Scientist: The target is a glyoxalase-related protein domain-containing protein from Enterobacterales, possibly just one domain of it: MSHTENNDNLLCTRIEALKLTAVQDSIKQVITGFVVEGQLDITQLKLHAHLLRKKLQAEGTTLKTTHAQELVACKHGFRNWQAAIVGLKP

The starting binder is an antibody Fv: VH: QVQLVQSGAEVKKPGASVKVSCKASGYSETSPILNWVRQAPGQGLEWMGWIDRLFNKPNYAQKVQGRVTMTADTSTSTAYMDLRSLRSDDTAVYYCARFLHSRGGGFRSVWGQGTTVTVSS VL: DIVMTQTPLSLSVTPGQPASISCKSSQSLVDNSGNLELYWYLQKPGQPPQLLIYKVSNRASGVPDRFSGSGSGTDFTLKISRVEAEDVGIYYCMQMVGNPRTFGQGTKVEIK

Predicted complex (target, then binder):
Amino acid sequence: MSHTENNDNLLCTRIEALKLTAVQDSIKQVITGFVVEGQLDITQLKLHAHLLRKKLQAEGTTLKTTHAQELVACKHGFRNWQAAIVGLKP
Amino acid sequence: QVQLVQSGAEVKKPGASVKVSCKASGYSETSPILNWVRQAPGQGLEWMGWIDRLFNKPNYAQKVQGRVTMTADTSTSTAYMDLRSLRSDDTAVYYCARFLHSRGGGFRSVWGQGTTVTVSS
Amino acid sequence: DIVMTQTPLSLSVTPGQPASISCKSSQSLVDNSGNLELYWYLQKPGQPPQLLIYKVSNRASGVPDRFSGSGSGTDFTLKISRVEAEDVGIYYCMQMVGNPRTFGQGTKVEIK
Repeated sequence: MSHTENNDNLLCTRIEALKLTAVQDSIKQVITGFVVEGQLDITQLKLHAHLLRKKLQAEGTTLKTTHAQELVACKHGFRNWQAAIVGLKP
Repeated sequence: QVQLVQSGAEVKKPGASVKVSCKASGYSETSPILNWVRQAPGQGLEWMGWIDRLFNKPNYAQKVQGRVTMTADTSTSTAYMDLRSLRSDDTAVYYCARFLHSRGGGFRSVWGQGTTVTVSS
Repeated sequence: DIVMTQTPLSLSVTPGQPASISCKSSQSLVDNSGNLELYWYLQKPGQPPQLLIYKVSNRASGVPDRFSGSGSGTDFTLKISRVEAEDVGIYYCMQMVGNPRTFGQGTKVEIK
């Protein structure tokens, strides 16, 4: 199973756990379009979480910052946001 | 399609400042990072830093730390690089760039056309 | 800083012949996720640089398959299987694992 397929499963599971299934297609469309330049770091994940919130807000969905952070972390294979913070320390 | 259009050539004296602008047309919100790179005549490429255009937060190369300010104005889709206390060895073509940009399932880069800055006494 | 060393610095090639450019880094370009953050750019005469290869071996959109990249750790190679007139320019390797980002000195490719 490819790295991307594992991350998609993790993301879908987290979307369900956060009760966001109604906007799952929108989340996936937005989040898969984000581009990391160079090494993945927490700064770029924070930017992506903010962009995800902004995009969903424009579509009428208010997404909590903590939920957006969890979703972008899961996209990159981290179990949760704290795991991403620890794993991406400089 | 995304294009980066930079301000025109500048001629400056040592000790002056220069402010180069970089305007994005067809702006994509998928990657707000914008790099600044310079190239002295007949020389290679030197990374100067990047600006996070969404939060207006820069990251500078240590070599230029203290002399450079990078900013962004989201209302005009324009980023700026202000280099102060100019020296003759700051003579270069200055580029803004997205090193990696996603479009249609593929990757490419996007570079401004370059801004020639000449520093001479 | 991570030093990127290209060889040769200049290359004169008969059209249709292969070309090979070496890029060696002073430190490993493997990031915390196991990715190799090595990139190749081509600067054609009078133009800004353009992405050719990302993450060692992946061709950017629109790049012909006569271009290939390879390498590991600190040693990387760009190959052009058959050099054409449109391939003239300066080739740069670049790393995005360290701060600052750094480029090789460039390799000028000319047609004989």

Where do they meet?

Colleague: Along a target loop, F34 to L40, and the nearby helices. The antibody's VH covers target V35 and a helical patch of L47, H50 and L51, and hydrogen-bonds to target E37. Its VL meets target E37, G38 and Q39. Numbering is sequential along each chain. All structures and binding effects here are computed predictions, not measurements.

Scientist: With that as the template, what does VH E29A + VH D52L + VL M96D do?

Colleague: It is predicted to bind more weakly, so the template stays. Beforehand, VH E29 grazes target L51 and K54, VH D52 rests on target L47, and VL M96 lies against target E37 and G38 with a backbone hydrogen bond to Q39. The variant cannot be placed reliably. An aspartate beside target E37 might be repelled, but no substitution is isolated.

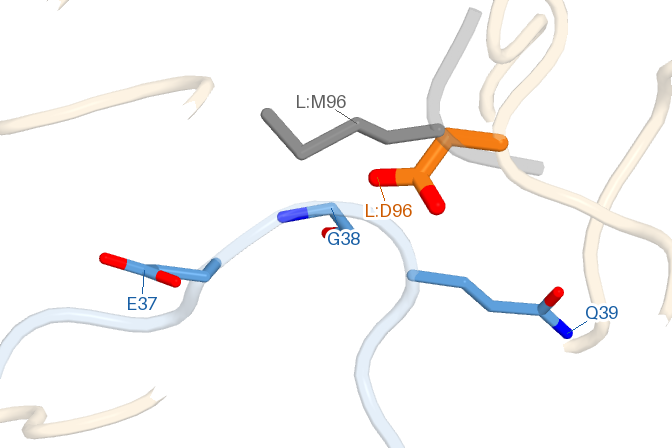
VL M96D beside target E37, G38 and Q39, with the old side chain gray, the new one orange and target residues blue. Only one of the repeated predictions is pictured each time, with dashes for its possible hydrogen bonds; the text counts only contacts that most of the models share.

Scientist: What about VH L54I?

Colleague: That is predicted to boost binding, and it becomes the template. In CDR-H2, leucine touches target L47, H50 and L51, while isoleucine keeps only L47 and H50. Branching nearer the backbone may fit this helix better, though the contacts alone don't explain the gain.

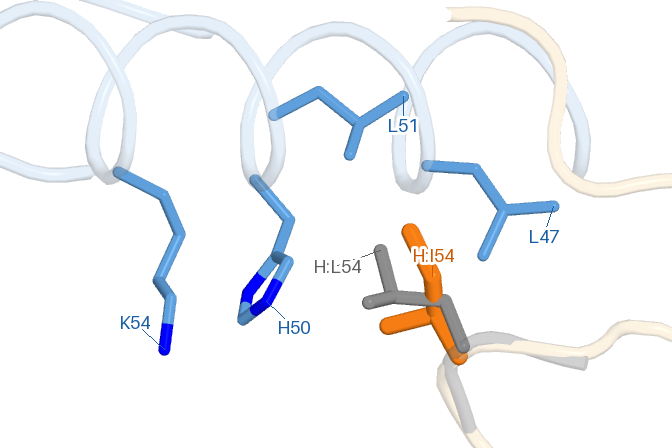
VH L54I beside target L47, H50, L51 and K54.

Scientist: And VH D52F + VH F99W + VL N32F?

Colleague: This variant is predicted to bind far more weakly and is dropped. In the template, VH D52 touches target L47, while VH F99 and VL N32 rest against target E37 and Q39 respectively, each with a backbone hydrogen bond. No trustworthy arrangement emerges afterwards. All the new side chains are bulkier, so crowding is plausible.

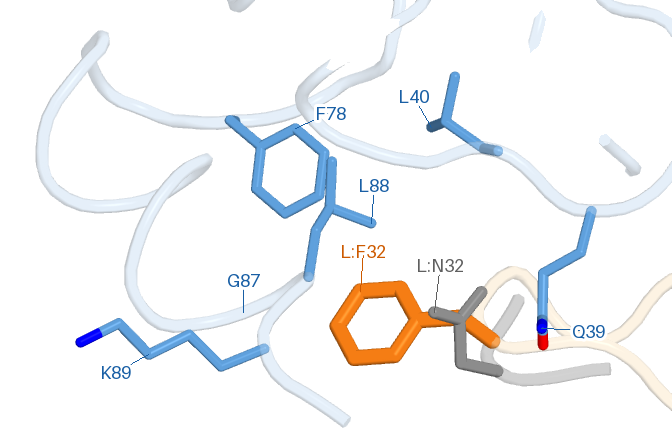
VL N32F, overlaid on the template's pose, near target Q39, L40, L88 and K89.

Scientist: How does VH S102R fare?

Colleague: It is predicted to bind more tightly and is carried forward. The CDR-H3 serine touches target V35, whereas arginine lies against target G33 and hydrogen-bonds to the backbone of T32 and G33. VH I33 also gains contact with target L47. Arginine's length probably brings its hydrogen-bond donors to carbonyls that serine cannot reach.

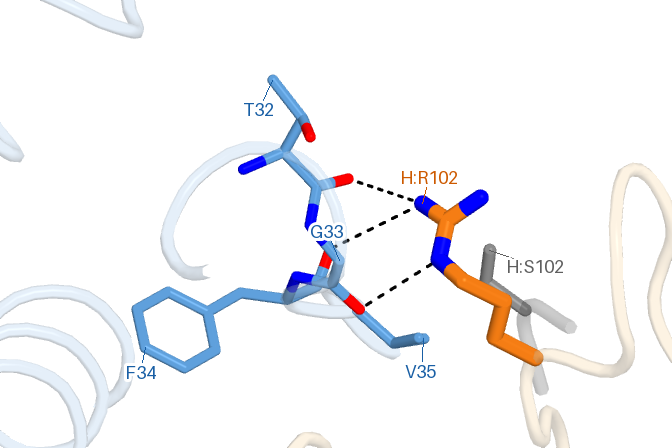
VH S102R beside target T32, G33, F34 and V35.

Scientist: What does VH F99W do alone?

Colleague: It is predicted to diminish binding sharply, so phenylalanine stays. That CDR-H3 residue sits against target E37 and bonds to it through the backbone, but with tryptophan the complex has no dependable pose. The larger ring system may not fit around the glutamate.

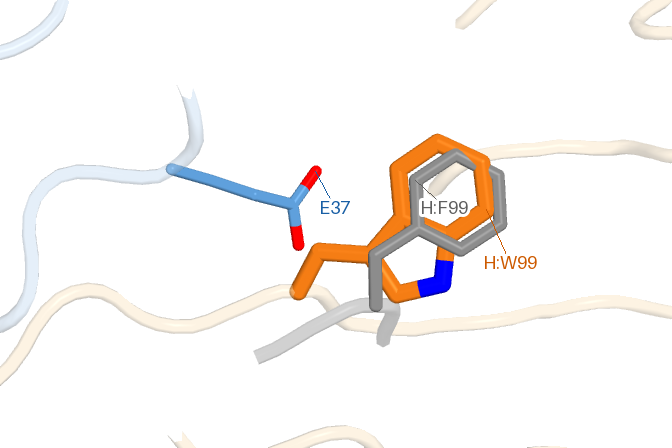
VH F99W, overlaid on the template's pose, beside target E37.

Scientist: And VH R103T?

Colleague: Predicted binding is about the same, and the template is unchanged. Neither side chain holds a consistent contact with the target, so the charge here seems to matter little, even next door to VH R102.

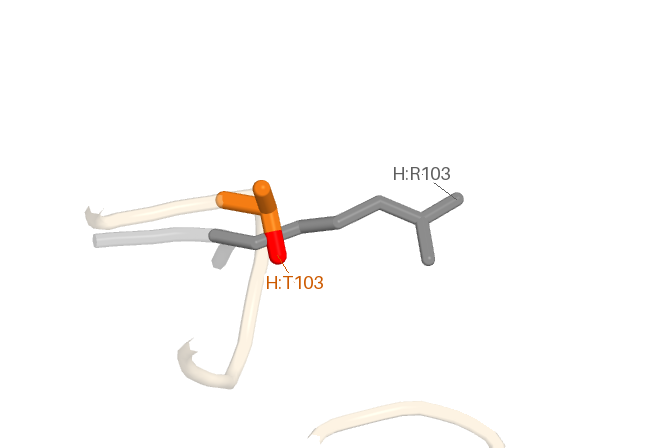
VH R103T, with no target residue near enough to draw.

Scientist: What happens with VH T30V + VH I54Q + VL N32Q?

Colleague: The variant is predicted to bind much more weakly and is set aside. In the template, VH T30 touches target G33 and F34 and pairs backbones with V35. VH I54 covers target L47 and H50, and VL N32 holds target Q39. The new contacts are too uncertain to read. Polar glutamine may suit target L47 poorly, but any of the substitutions could be responsible.

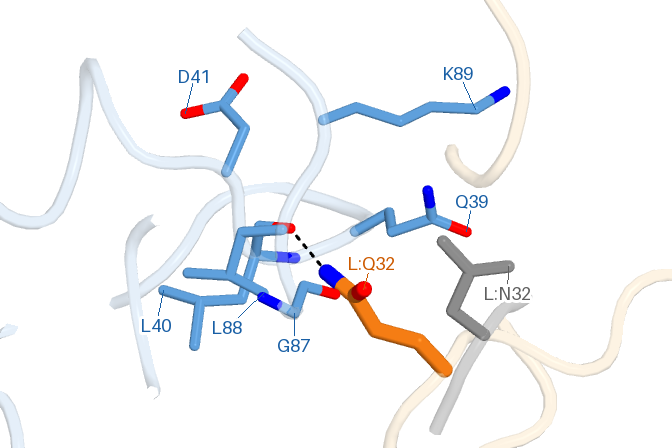
VL N32Q near target Q39, L40, L88 and K89.

Scientist: How about VH P32W?

Colleague: It is predicted to diminish binding greatly, so proline remains. Both residues touch target L47 and L51 from CDR-H1, yet with tryptophan the backbone hydrogen bond between VH T30 and target V35 disappears. Added bulk, or the loss of proline's rigidity, probably shifts the antibody loop. A hydrophobic patch doesn't necessarily have room for a larger side chain.

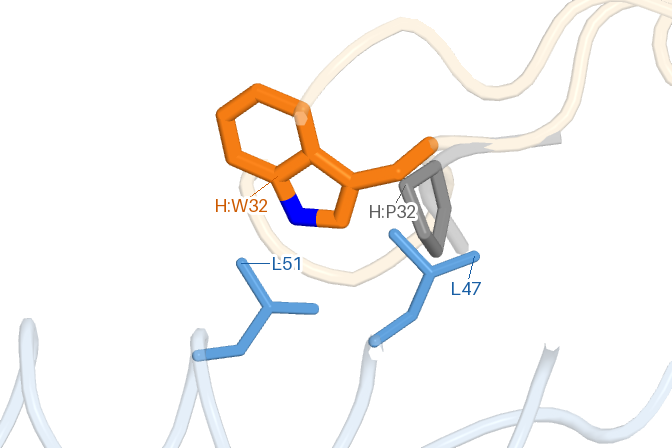
VH P32W beside target L47 and L51.

Scientist: And VH F107Y + VL S33F + VL M96L?

Colleague: Together they are predicted to diminish binding, and none is kept. VH Y107 touches target V35 as phenylalanine does. VL F33 reaches target L40, F78 and L88, where serine has no lasting contact. VL L96 keeps target G38 and bonds to the Q39 backbone, but gives up methionine's contact with target E37.

Elsewhere, VH R102 picks up target V35 but loses its hydrogen bond to G33, and VH L100 loses its backbone bond to target E37. The added hydrophobic contact apparently fails to offset the disturbance, whose source isn't isolated.

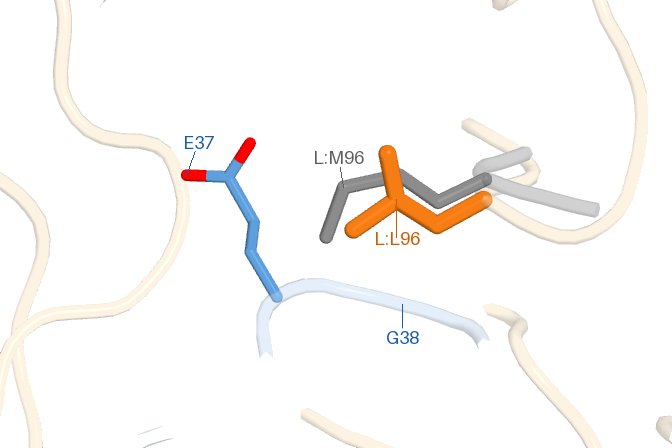
VL M96L beside target E37 and G38.

Scientist: What about VL E37Q, at the antibody's own glutamate?

Colleague: It is predicted to bind about as tightly, so the template stays. Both residues lie against target G38. Glutamine's amide can also donate a hydrogen bond, and it forms one with that glycine's backbone, without a clear benefit.

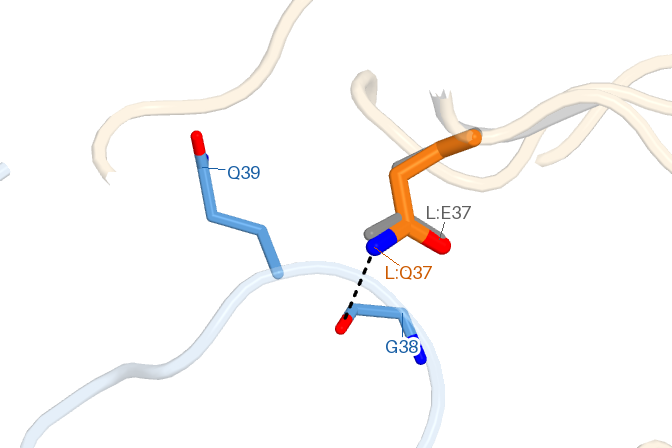
VL E37Q beside target G38 and Q39.

Scientist: What does VH F99P do?

Colleague: It leaves predicted binding essentially level and isn't adopted. Proline still touches target E37 but, having no backbone NH, loses the hydrogen bond. VH L100 loses its bond to that glutamate too, while VH T30 and VL M96 let go of target G33 and G38 respectively. However, VL R101 now presses against target E37 in a salt bridge, which may compensate. This position seems to tolerate a smaller ring better than a larger one.

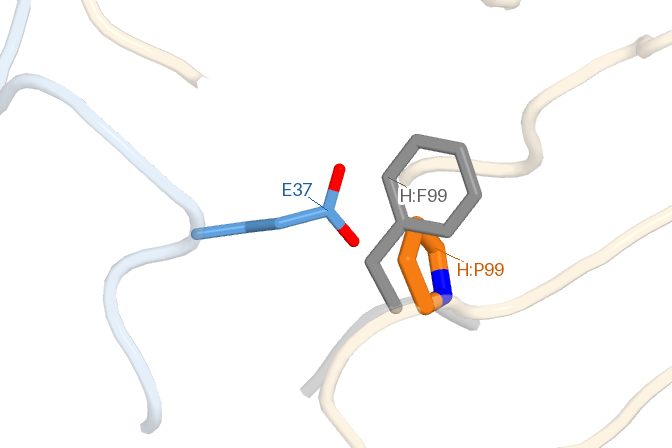
VH F99P beside target E37.

Scientist: And VH P58T?

Colleague: No real change in binding is predicted, and the template stands. Neither residue steadily touches the target from this part of CDR-H2. Neighbouring VH K57 gains contact and a hydrogen bond with target T43, and VL R101 forms a salt bridge with target E37, while VH L100 loses its bond to that glutamate. These shifts may cancel out.

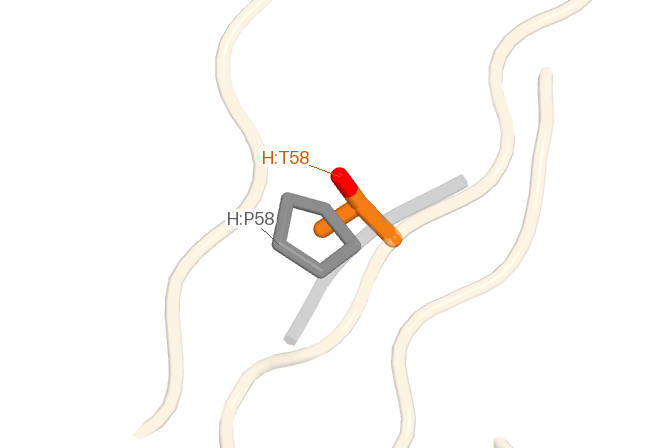
VH P58T, with no target residue close enough to show.

Scientist: How does VH T30E compare?

Colleague: It is predicted to bind about equally well, so threonine stays. Glutamate trades the contacts with target G33 and F34, and the backbone bond with V35, for a salt bridge with target K55. VH W50 also meets target Q44, and VH R102 meets target V35. It looks like an even exchange of anchors.

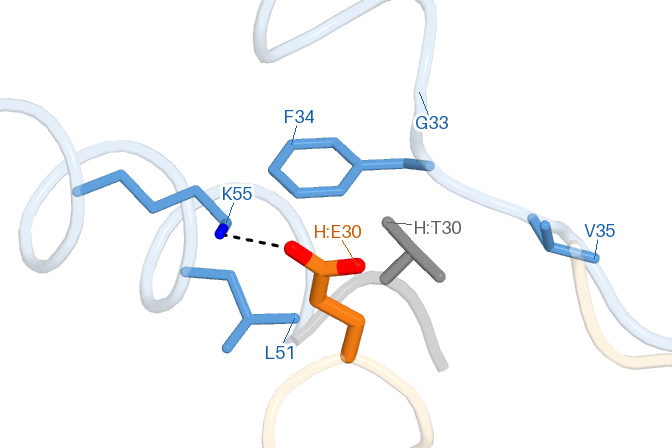
VH T30E near target G33, F34, V35, L51 and K55.

Scientist: What about VH P32N + VH W50M + VH F55M?

Colleague: That combination is predicted to bind far more weakly and is discarded. In the template, VH P32 covers target L47 and L51, VH F55 covers target L47 and H50, and VH W50 has no stable contact. The variant finds no convincing placement. Swapping rigid rings for polar or flexible side chains may loosen the fit on the helix, though their effects can't be separated.

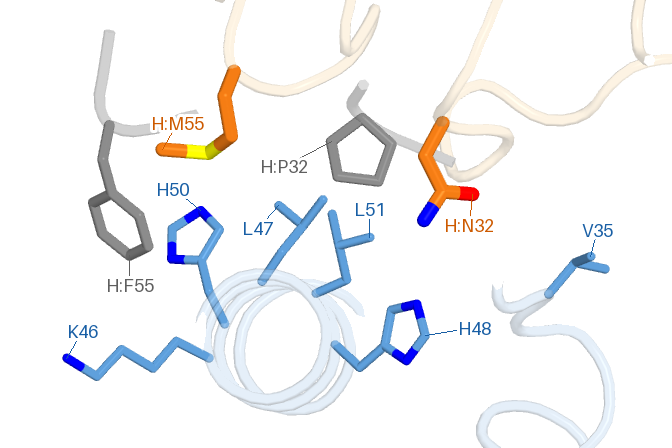
VH P32N + VH F55M near target V35, K46, L47, H50 and L51.

Scientist: And VL R101Y?

Colleague: This substitution is predicted to diminish binding severely, so arginine is retained. In the template this CDR-L3 residue only brushes target E37 and G38, and with tyrosine the pose is unresolved. Such light contact doesn't explain so large a loss. The salt bridge in other variants suggests that a positive charge near target E37 matters, or the aromatic ring may simply fit badly.

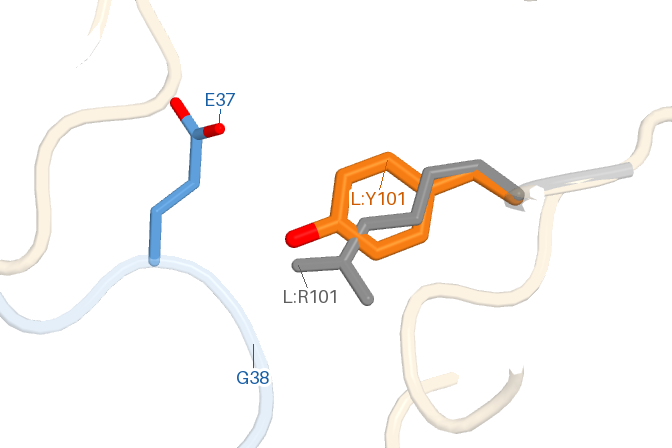
VL R101Y, overlaid on the template's pose, beside target E37 and G38.

Scientist: What does VH P58T + VL N32R + VL E37Q do?

Colleague: It is predicted to bind more tightly and becomes the template. In CDR-L1, VL R32 keeps asparagine's contact and backbone hydrogen bond with target Q39, then extends to lie against target L88 and bond to the K89 backbone. VL Q37 stays on target G38 and adds its hydrogen bond there. VH T58 still makes no steady contact, and VH L100 loses its bond to target E37.

Arginine's reach is a plausible explanation, since the other substitutions are neutral separately. But VL N32R never appears alone, so the credit belongs to the combination.

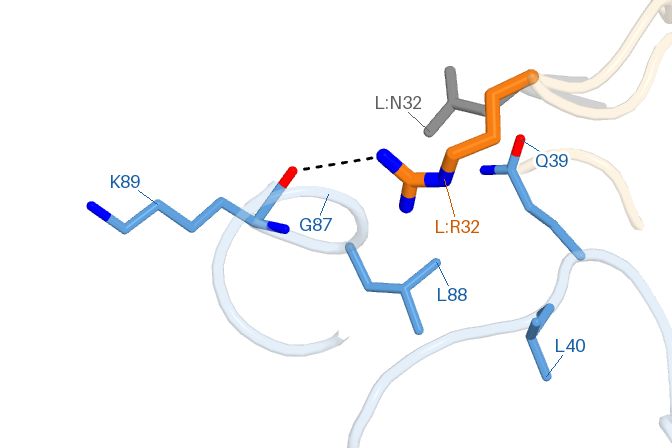
VL N32R beside target Q39, L40, G87, L88 and K89.

Scientist: Which design is best overall?

Colleague: The one carrying VH L54I + VH P58T + VH S102R + VL N32R + VL E37Q: VH: QVQLVQSGAEVKKPGASVKVSCKASGYSETSPILNWVRQAPGQGLEWMGWIDRIFNKTNYAQKVQGRVTMTADTSTSTAYMDLRSLRSDDTAVYYCARFLHRRGGGFRSVWGQGTTVTVSS VL: DIVMTQTPLSLSVTPGQPASISCKSSQSLVDRSGNLQLYWYLQKPGQPPQLLIYKVSNRASGVPDRFSGSGSGTDFTLKISRVEAEDVGIYYCMQMVGNPRTFGQGTKVEIK

It is predicted to bind far more tightly than the starting antibody, with moderate confidence in the modelled interface.

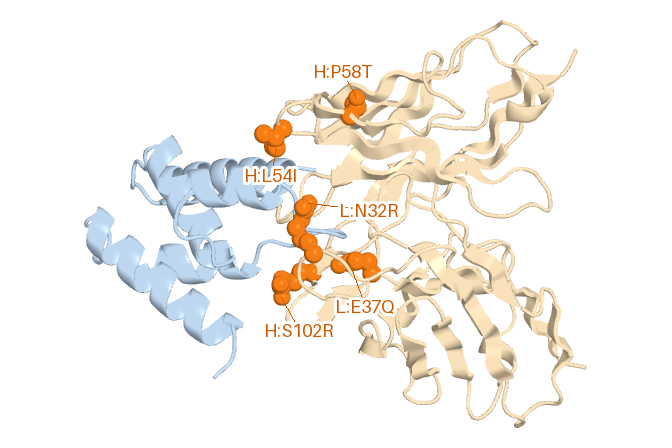
The whole final complex, with the target pale blue, the binder pale orange and side chains that differ from the start as orange spheres.

Scientist: So what does this target want from a binder?

Colleague: On the helix around target L47 and H50, the predictions favor closely fitting nonpolar side chains: VH P32, I33, I54 and F55. Along the target loop, they favor hydrophobic VH L100 and F107 over V35, with backbone pairing from VH T30 to target V35 and from VL M96 to target Q39. Target E37 is held by polar VH N35, the backbone of VH F99 and positively charged VL R101.

At the edges, they favor long hydrogen-bond donors that reach the target's backbone: arginine at VH 102 and, within its combination, at VL 32. They argue against tryptophan at VH 32 or 99, tyrosine at VL 101 and, less certainly, polar replacements facing target L47. Extra contacts alone don't ensure tighter predicted binding, especially when they come at the cost of existing ones.